# Substitutions in an antibody Fv designed against an Actinomycetes methyltransferase

Target methyltransferase: GLEERADASASFIALNPPFHSGAALTAAIAERLFADAARVLAPGGQLWCVWNSPLRYRATLERVVGPTHQVSRDPKFTVTVSTKR

Starting Fv: VH: QVQLVQSGAEVKKPGASVKVSCRASGYTFSVNDISWVRQAPGQGLEWMGWIILDFGAPDYSQKLQGRVTMTTDTSTNTVYMELRTLQSDDTAVYYCARVPDFQIIIDGEDQGFVWGQGTTVTVSS VL: DVVMTQSPLSLPVTLGQPASISCRSSQSLVAAFGNNDLNWFQQGPGQSPRRLIYKASNRASGVPDRFSGSGSGTDFTLKISRVEAEDVGVYYCMQSVEPSLTFGGGTKVEIK

This is the structural model for those sequences.
């Protein structure tokens, strides 16, 4: 089962959500991963996220984790950092 | 830490099916990608497919498409791999492995590629 | 599918001497954050594979510092600075850039 001791225990998480053939499934998996990251991060902790640039996760990260800023973007990859509220 | 515990060894006749279980525990994230990899005696490692434990969405190797089914039971955190129409060349050690197709690093520590202990399946007349 | 090619297939070594294993992929393994999704495993006789190196150059927990990985893109190397008796076994590289994992053919390391 899920290790509950991990809650609010981390200062930094780096994450690359998977790309799946089904767009709805891909988004659902990514949102679950963001929720997990938010749970594991201590308040003020950071999630660094990278994804394939055609995907659009910034709004989801703002809602699920906290204030989100784009660090870089090229045609292939987008990198953001989110700070847990 | 993540642990994967598999069901015990099986002996089958040609034409039968085998269903191997893999129970996961100790994971930090609720999304767990479980791959199945087999190794015939004296041979290398062959990827069979994967399934996401919480989502139950499998994807199979082209070689095994139509003969393999992977399912989950989230109430027991268990993944099952069933291989049908067994032949002698299906004799192998079958491993489940937690292999993130997404990359998670927590405080500089990779969240891991973890192997189960393996399940020996012998197919003989 | 990403084809992984290992060399040599057999590597007899003298105790205390260095060993080097090459792995080449049919396409770039560069992934998120500039990391290379290349892993090295060791499998002793009758054992499950054990992870040695992840992301091309990072040693897994508990792996001795005589093991090191290097390379990027399509060409990767595992080095053992001084081979010990416990290092015998078959070594595999594996790409995890795609969900359909593919493995090198293996390199059997043995003491001569």
């Amino acid at each position: 089962g899920l290790e509950e001791r991990a809650d609010a225990s981390a200062s930094f998480i780096a994450l690359n959500p998977p790309f799946h053939s089904g767009a709805a499934l891909t988004a659902a998996i990514a949102e679950r991963l963001f929720a997990d990251a938010a749970r594991v991060l201590a308040p003020g902790g950071q999630l660094w996220c990278v994804w394939n640039s055609p995907l659009r996760y910034r709004a989801t990260l703002e809602r699920v984790v906290g204030p989100t800023h784009q660090v870089s973007r090229d045609p292939k990859f987008t990198v953001t950092v989110s700070t847990k509220r | 830490q993540v642990q994967l515990v598999q069901s015990g060894a099986e002996v089958k006749k040609p034409g039968a099916s085998v269903k191997v279980s893999c129970r996961a525990s100790g994971y930090t994230f609720s999304v767990n990608d479980i791959s199945w990899v087999r190794q015939a005696p004296g041979q290398g490692l062959e990827w069979m497919g994967w399934i996401i434990l919480d989502f139950g969405a499998p994807d199979y190797s082209q070689k095994l498409q139509g003969r393999v089914t992977m399912t989950t039971d989230t109430s027991t955190n268990t993944v099952y791999m069933e291989l049908r129409t067994l032949q002698s060349d299906d004799t192998a050690v079958y491993y489940c492995a937690r292999v993130p197709d997404f990359q998670i690093i927590i405080d500089g520590e990779d969240q891991g590629f973890v192997w189960g202990q393996g399940t020996t399946v012998t197919v003989s007349s | 599918d990403v084809v992984m090619t290992q060399s040599p297939l057999s590597l007899p070594v003298t105790l205390g001497q260095p060993a080097s294993i090459s792995c080449r992929s049919s396409q770039s393994l560069v992934a998120a954050f500039g990391n290379n999704d290349l892993n090295w495993f060791q499998q002793g006789p009758g054992q499950s594979p054990r992870r040695l190196i992840y992301k091309a150059s990072n040693r897994a927990s508990g792996v001795p510092d005589r093991f090191s990985g290097s390379g990027s893109g399509t060409d990767f190397t595992l080095k053992i600075s001084r081979v010990e008796a416990e290092d015998v076994g078959v070594y595999y590289c594996m790409q995890s850039v795609e969900p359909s994992l593919t493995f090198g053919g293996g390199t059997k390391v043995e003491i001569k």

In the starting model, heavy-chain (HC) CDR-H3 paired with target strand F12–N16, while CDR-H1 and CDR-H2 lay along the target's helical face from L25 to V40. CDR-H1 also met the target's N-terminus, and the light chain (LC) contributed through CDR-L1.

All structures and binding effects here were computed, not measured. Binder residues carry HC or LC, and numbering is sequential along each chain. Each trial was built on and compared with the best design so far, the baseline.

## Trial 1

HC T28E + HC D107F replaced a threonine touching target R39 and V40 and an aspartate hydrogen-bonded to the backbone of target S11 and F12. Afterward, predicted affinity was lower. HC E28 moved toward the target's N-terminus, and HC F107 lost the strand bonds. A phenyl ring cannot supply aspartate's hydrogen bonds, which probably contributed.

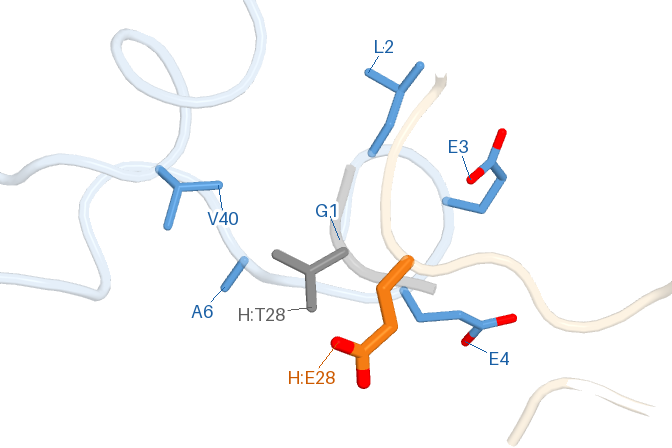
HC T28E is shown with target G1–E4, A6 and V40 (old side chain gray, new orange, target blue). Here and below, any dashes link polar atoms that lie close in one sampled model; some don't hold up in repeat predictions, and the text doesn't count them.

## Trial 2

HC Y27L + HC I105V changed residues bonded through their backbones to target E3 and A14, respectively. The variant was expected to bind about as tightly as the baseline. HC L27 only grazed the target's N-terminus, while HC V105 kept its bond, suggesting that neither original side chain was essential here.

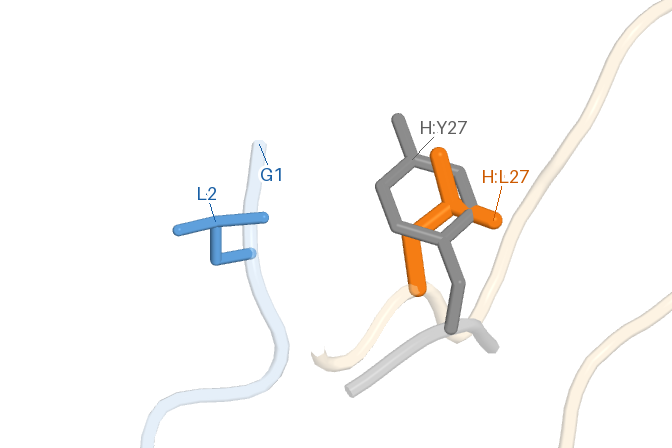
HC Y27L is shown with target G1 and L2.

## Trial 3

HC D107A + LC A31E altered the aspartate bonded to target S11 and F12 and an alanine skimming target F77. In the prediction, the variant underperformed the baseline. Its placement was too uncertain to interpret, though losing the aspartate's hydrogen bonds was a plausible cost.

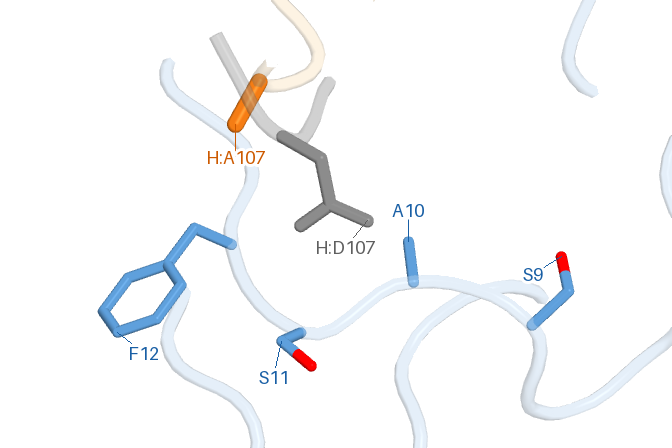
HC D107A is shown with target S9–F12.

## Trial 4

HC I105K + HC D110I changed the backbone partner of target A14 and an aspartate with no consistent target contact. Modelled affinity fell. HC K105 kept the bond and HC I110 stayed off the target. HC T28 lost its backbone bond to target R39, but nothing at the substituted positions explained the result.

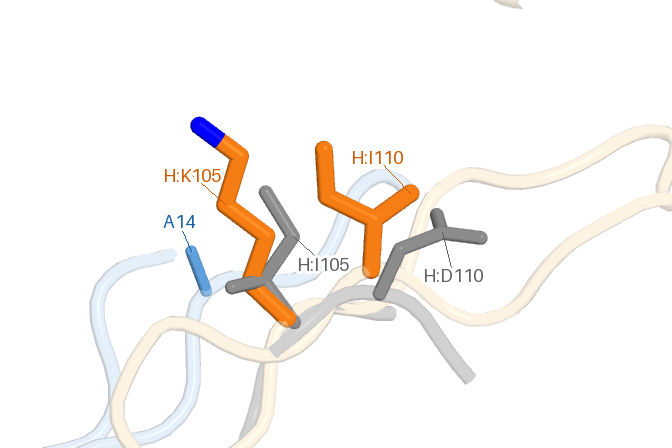
HC I105K + HC D110I is shown with target A14.

## Trial 5

HC Y27L + HC F29D + LC A32G + LC F33N spanned both chains. HC Y27 had met the target's N-terminus, HC F29 target I13, L33, D36 and A37, and both LC residues target V50. Weaker binding than the baseline's was expected. No reliable pose emerged, but a carboxylate would probably suit the largely hydrophobic site of HC F29 poorly, especially beside target D36.

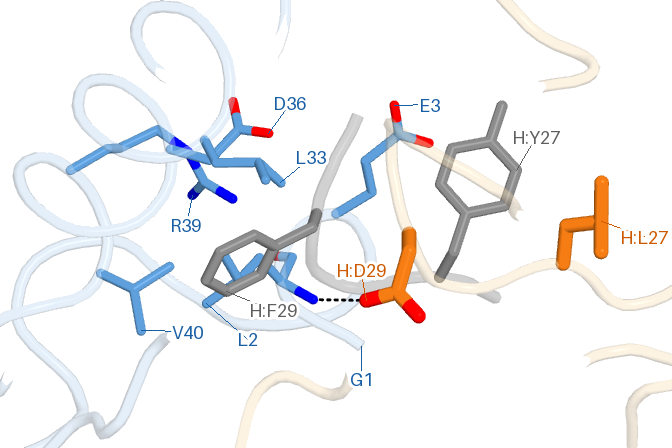
HC F29D + HC Y27L is shown with target G1–E3, L33, D36, R39 and V40.

## Trial 6

HC Y27S + HC F29L removed the rings lying against target G1 and L2 and against target I13, L33, D36 and A37. Predicted binding roughly paralleled the baseline's. Both new residues made only glancing contact. HC I104 reached target I13 and HC D107 gained a salt bridge to target R5, which may have compensated.

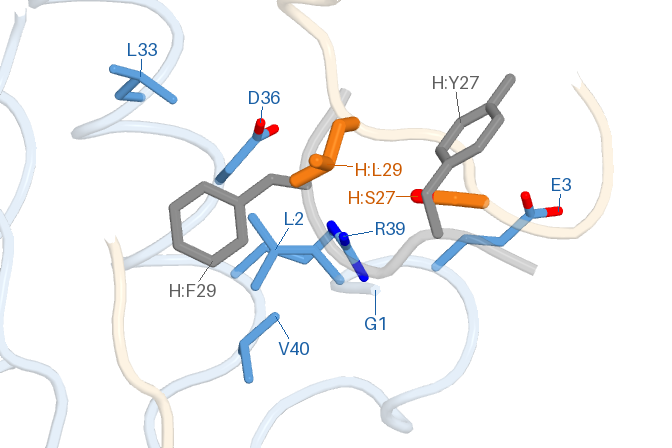
HC F29L + HC Y27S is shown with target G1–E3, L33, D36, R39 and V40.

## Trial 7

HC D33I + LC F33N replaced an aspartate with no lasting target contact and a ring resting on target A14 and W48–V50. With these substitutions, computed affinity was lower. The complex could not be modelled confidently, leaving the cause open.

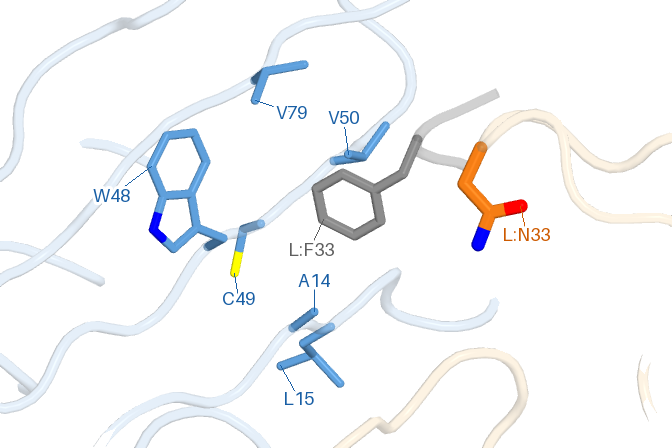
LC F33N is shown with target A14, L15, W48–V50 and V79.

## Trial 8

HC F102Y + LC F33N changed the rings touching target P17, P18 and L33 and target A14 and W48–V50, respectively. The variant was expected to bind more tightly and became the baseline. HC Y102 kept its partners, whereas LC N33 only brushed target V50, so the LC ring appeared dispensable here. New packing of HC S30, V31 and I104 against target R32, I29 and I13 may have helped.

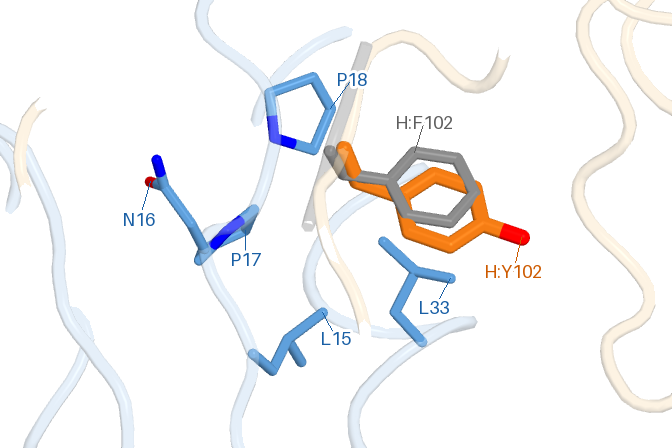
HC F102Y is shown with target L15–P18 and L33.

## Trial 9

HC T28I + HC D33Y + HC D101N + LC A32G came next. HC T28 had touched target R5 and R39, HC D101 target P18, and LC A32 target F77, while HC D33 had no regular partner. Predicted binding outperformed the baseline's, and all four were carried forward.

HC I28 lay against target A6 and V40. HC Y33 reached target P18 and hydrogen-bonded to target H20, while HC N101 and LC G32 made marginal contact. The added packing and hydrogen bond were plausible contributors, although no substitution was tested alone.

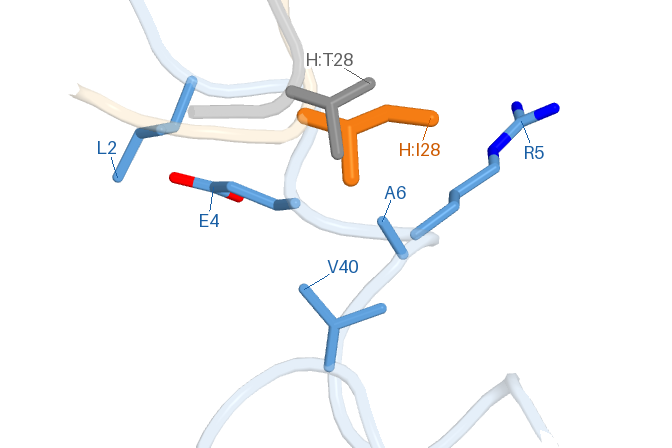
HC T28I is shown with target L2, E4–A6 and V40.

## Trial 10

HC G26A + HC W50L replaced a glycine backbone-bonded to target G1 and a tryptophan against target H20. Predicted affinity was then far lower. Neither new residue held a contact, and HC A24 and Y27 lost interactions with the target's N-terminus. The loop may have needed glycine's flexibility, or target H20 the broad indole surface.

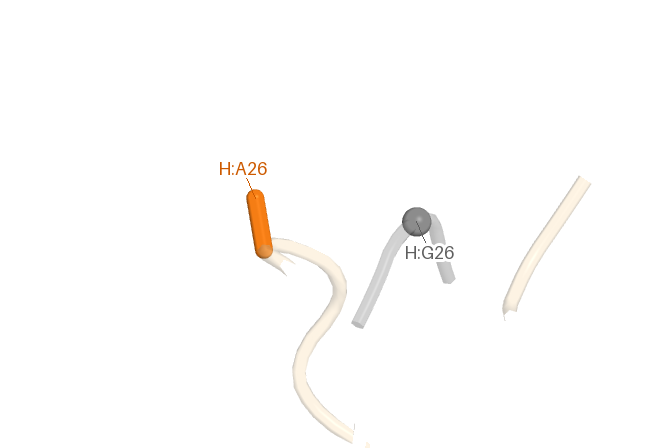
HC G26A is shown with the old binder overlaid on the new pose and no target residue close enough to draw.

## Trial 11

HC I28T + HC Y33I + HC F55I + HC Y102F altered residues touching, in order, target A6 and V40; P18 and H20; L25, A28, I29 and R32; and L15, P17, P18 and L33. The variant was expected to bind far more weakly than the baseline. The pose shifted, HC I33 lacked the bond to target H20, and HC I55 retained only target R32. Losing aromatic surface at separate sites probably loosened the fit.

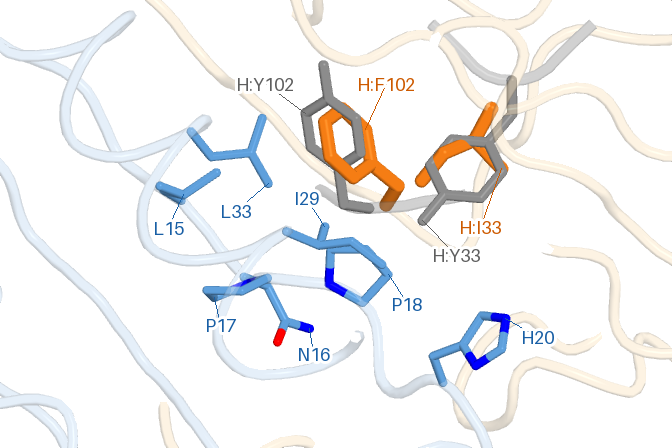
HC Y102F + HC Y33I is shown with target L15–P18, H20, I29 and L33.

## Trial 12

HC I105K + HC E109R changed the backbone partner of target A14 and a glutamate with no persistent target contact. The variant outperformed the baseline in modelled binding and replaced it. HC K105 kept the bond, HC R109 found no stable partner, and HC I104 regained target L15. These contacts did not clearly explain the gain, and HC I105K had also been part of the loss in trial 4.

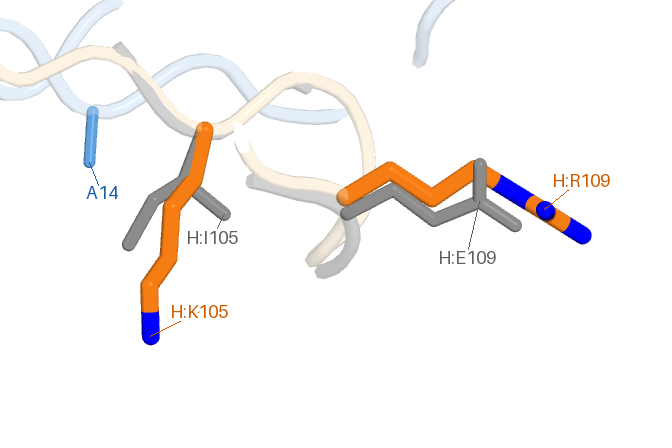
HC I105K + HC E109R is shown with target A14.

## Trial 13

HC N101D + HC Q103D + HC K105Y + HC D107N changed a residue grazing target P18 and the backbone partners of target N16, A14 and F12. Computed affinity dropped. The strand pairing survived, but HC W50 lost target H20. That loss or the altered loop charges may have outweighed the added contacts along the strand.

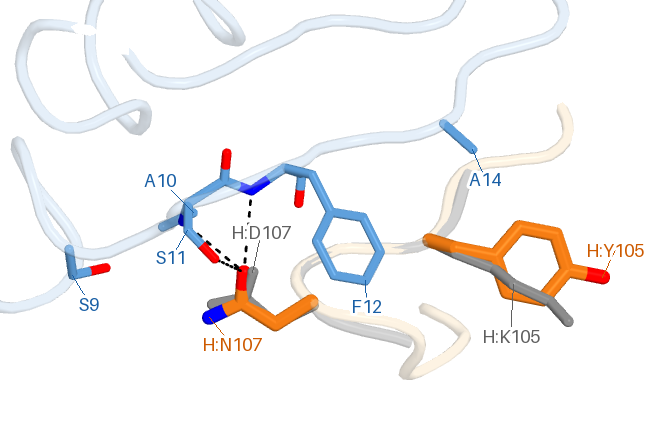
HC D107N + HC K105Y is shown with target S9–F12 and A14.

## Trial 14

HC F29L + HC V31S shrank residues seated against target I13, L33, D36, A37 and V40 and target I29, R32 and L33, respectively. Far weaker binding was expected than for the baseline. The binder shifted, leaving HC L29 skimming target E3 and HC S31 touching only target L33. Since HC F29L was tolerated in trial 6, the cost may have come from HC V31S, the combination or the changed baseline.

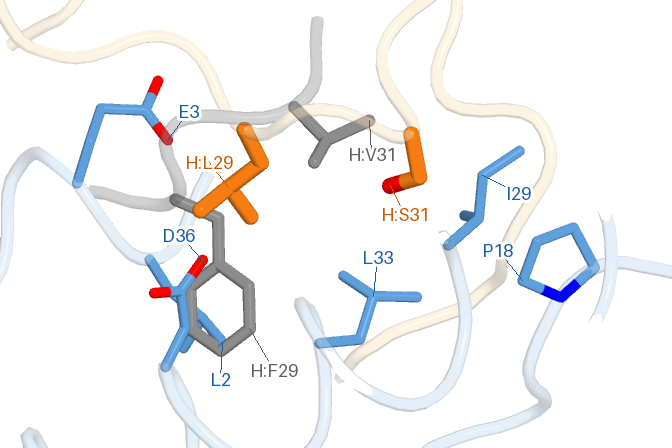
HC F29L + HC V31S is shown with target L2, E3, P18, I29, L33 and D36, the old binder overlaid on the new pose.

## Trial 15

HC I28T + HC F55I + HC K105I + HC D107N changed residues meeting, in order, target A6 and V40; the L25–R32 helix face; A14; and A10–F12. Predicted binding fell short of the baseline's. Most of these contacts persisted, but HC I55 again touched only target R32, which lost its bonds to HC S30 and D54. Poorer coverage of the helix was a likely contributor.

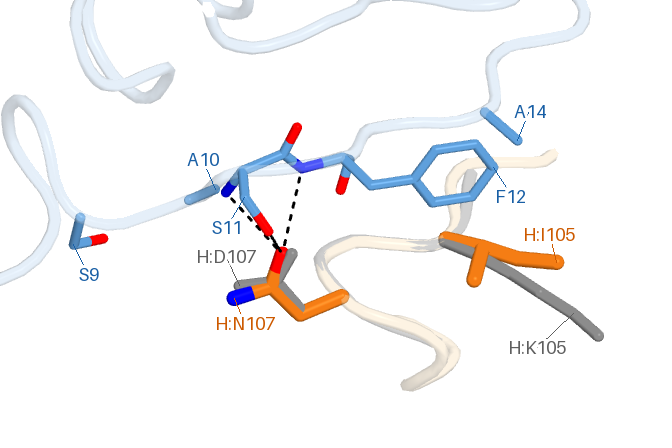
HC D107N + HC K105I is shown with target S9–F12 and A14.

## Trial 16

HC D54S + HC I104F replaced the salt-bridge partner of target R32 and an isoleucine against target I13 and L15. Afterward, modelled affinity was lower. HC F104 additionally reached target L33, D36 and A37, but the salt bridge disappeared, as did backbone bonds to target G1 and E3. The extra packing apparently did not repay those losses.

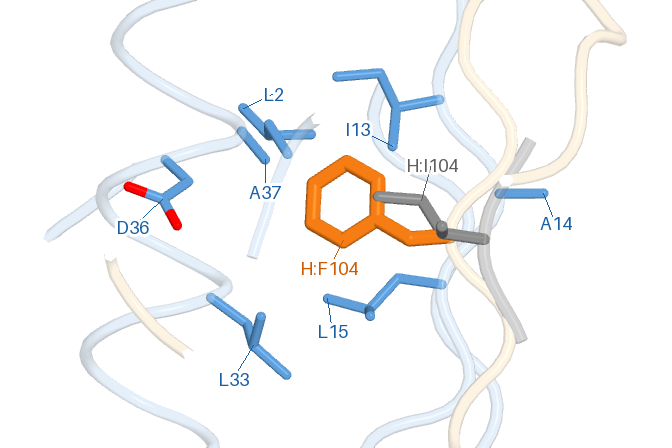
HC I104F is shown with target L2, I13–L15, L33, D36 and A37.

## Trial 17

HC Y27H + HC Y102F replaced tyrosines contacting target G1–E3 and target L15, P18 and L33. The variant was expected to bind more weakly than the baseline. Both new rings kept those contacts, and only the bond from HC A24 to target G1 was lost. The contacts explained little, though the result agreed with trial 8 in suggesting a preference for HC Y102.

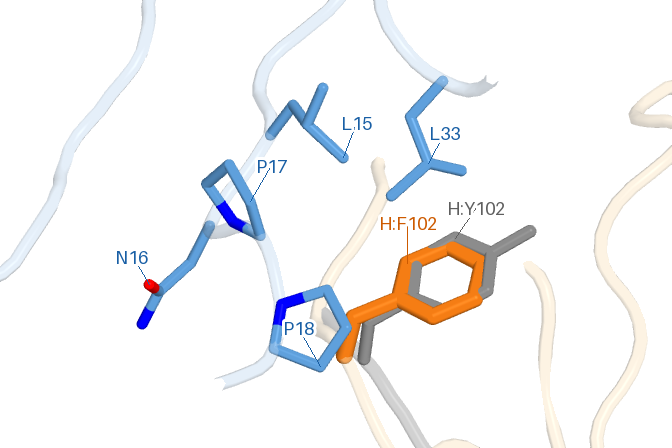
HC Y102F is shown with target L15–P18 and L33.

## Trial 18

HC K105E + HC D107H changed the residues paired with target A14 and F12. The variant was predicted to underperform the baseline. The hydrogen bonds persisted and HC H107 added contacts with target S11 and F12, so the contacts gave no explanation. The altered charges may have mattered.

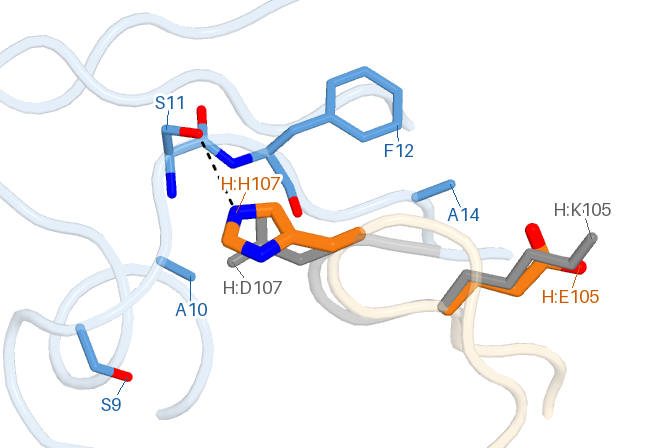
HC D107H + HC K105E is shown with target S9–F12 and A14.

## Final design

The best design came from trial 12 and was predicted to bind far better than the start. It carried HC T28I + HC D33Y + HC D101N + HC F102Y + HC I105K + HC E109R + LC A32G + LC F33N.

Final Fv: VH: QVQLVQSGAEVKKPGASVKVSCRASGYIFSVNYISWVRQAPGQGLEWMGWIILDFGAPDYSQKLQGRVTMTTDTSTNTVYMELRTLQSDDTAVYYCARVPNYQIKIDGRDQGFVWGQGTTVTVSS VL: DVVMTQSPLSLPVTLGQPASISCRSSQSLVAGNGNNDLNWFQQGPGQSPRRLIYKASNRASGVPDRFSGSGSGTDFTLKISRVEAEDVGVYYCMQSVEPSLTFGGGTKVEIK

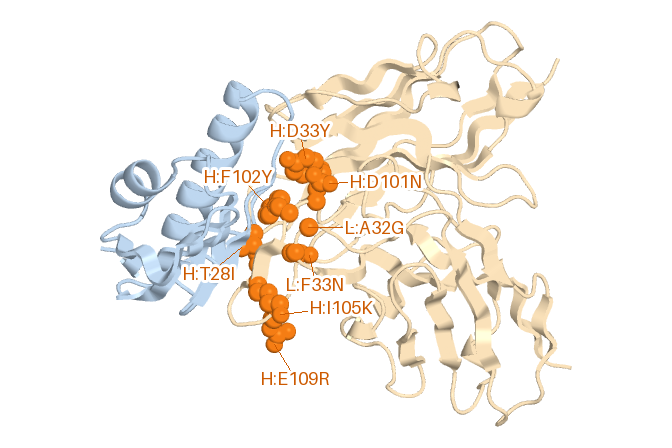
The final complex is shown with the target pale blue, the binder pale orange and side chains differing from the start as orange spheres.

## What this target wants from a binder

The predictions favored an interface carried by the heavy chain, although substitutions always came in groups, so individual preferences remain inferences.

Along the target strand, they favored backbone pairing through HC 103, 105 and 107, with hydrophobic isoleucines between them. The bond at HC 105 survived every side chain tried, whereas every variant lacking aspartate at HC 107 fared worse, even when its hydrogen bonds remained.

On the target's helical surface, they favored hydrophobic HC I28 and V31, aromatic HC F29 and F55, and acidic HC D54 opposite target R32. Around target P18 and H20, they favored large aromatics: HC Y33, W50 and Y102. At the target's N-terminus, the favored arrangement used backbone bonds from HC A24, G26 and Y27.

The changes most clearly to avoid, by prediction, were shrinking HC F29 and V31 together, replacing HC G26 and W50 together, and exchanging several of the interface aromatics at once.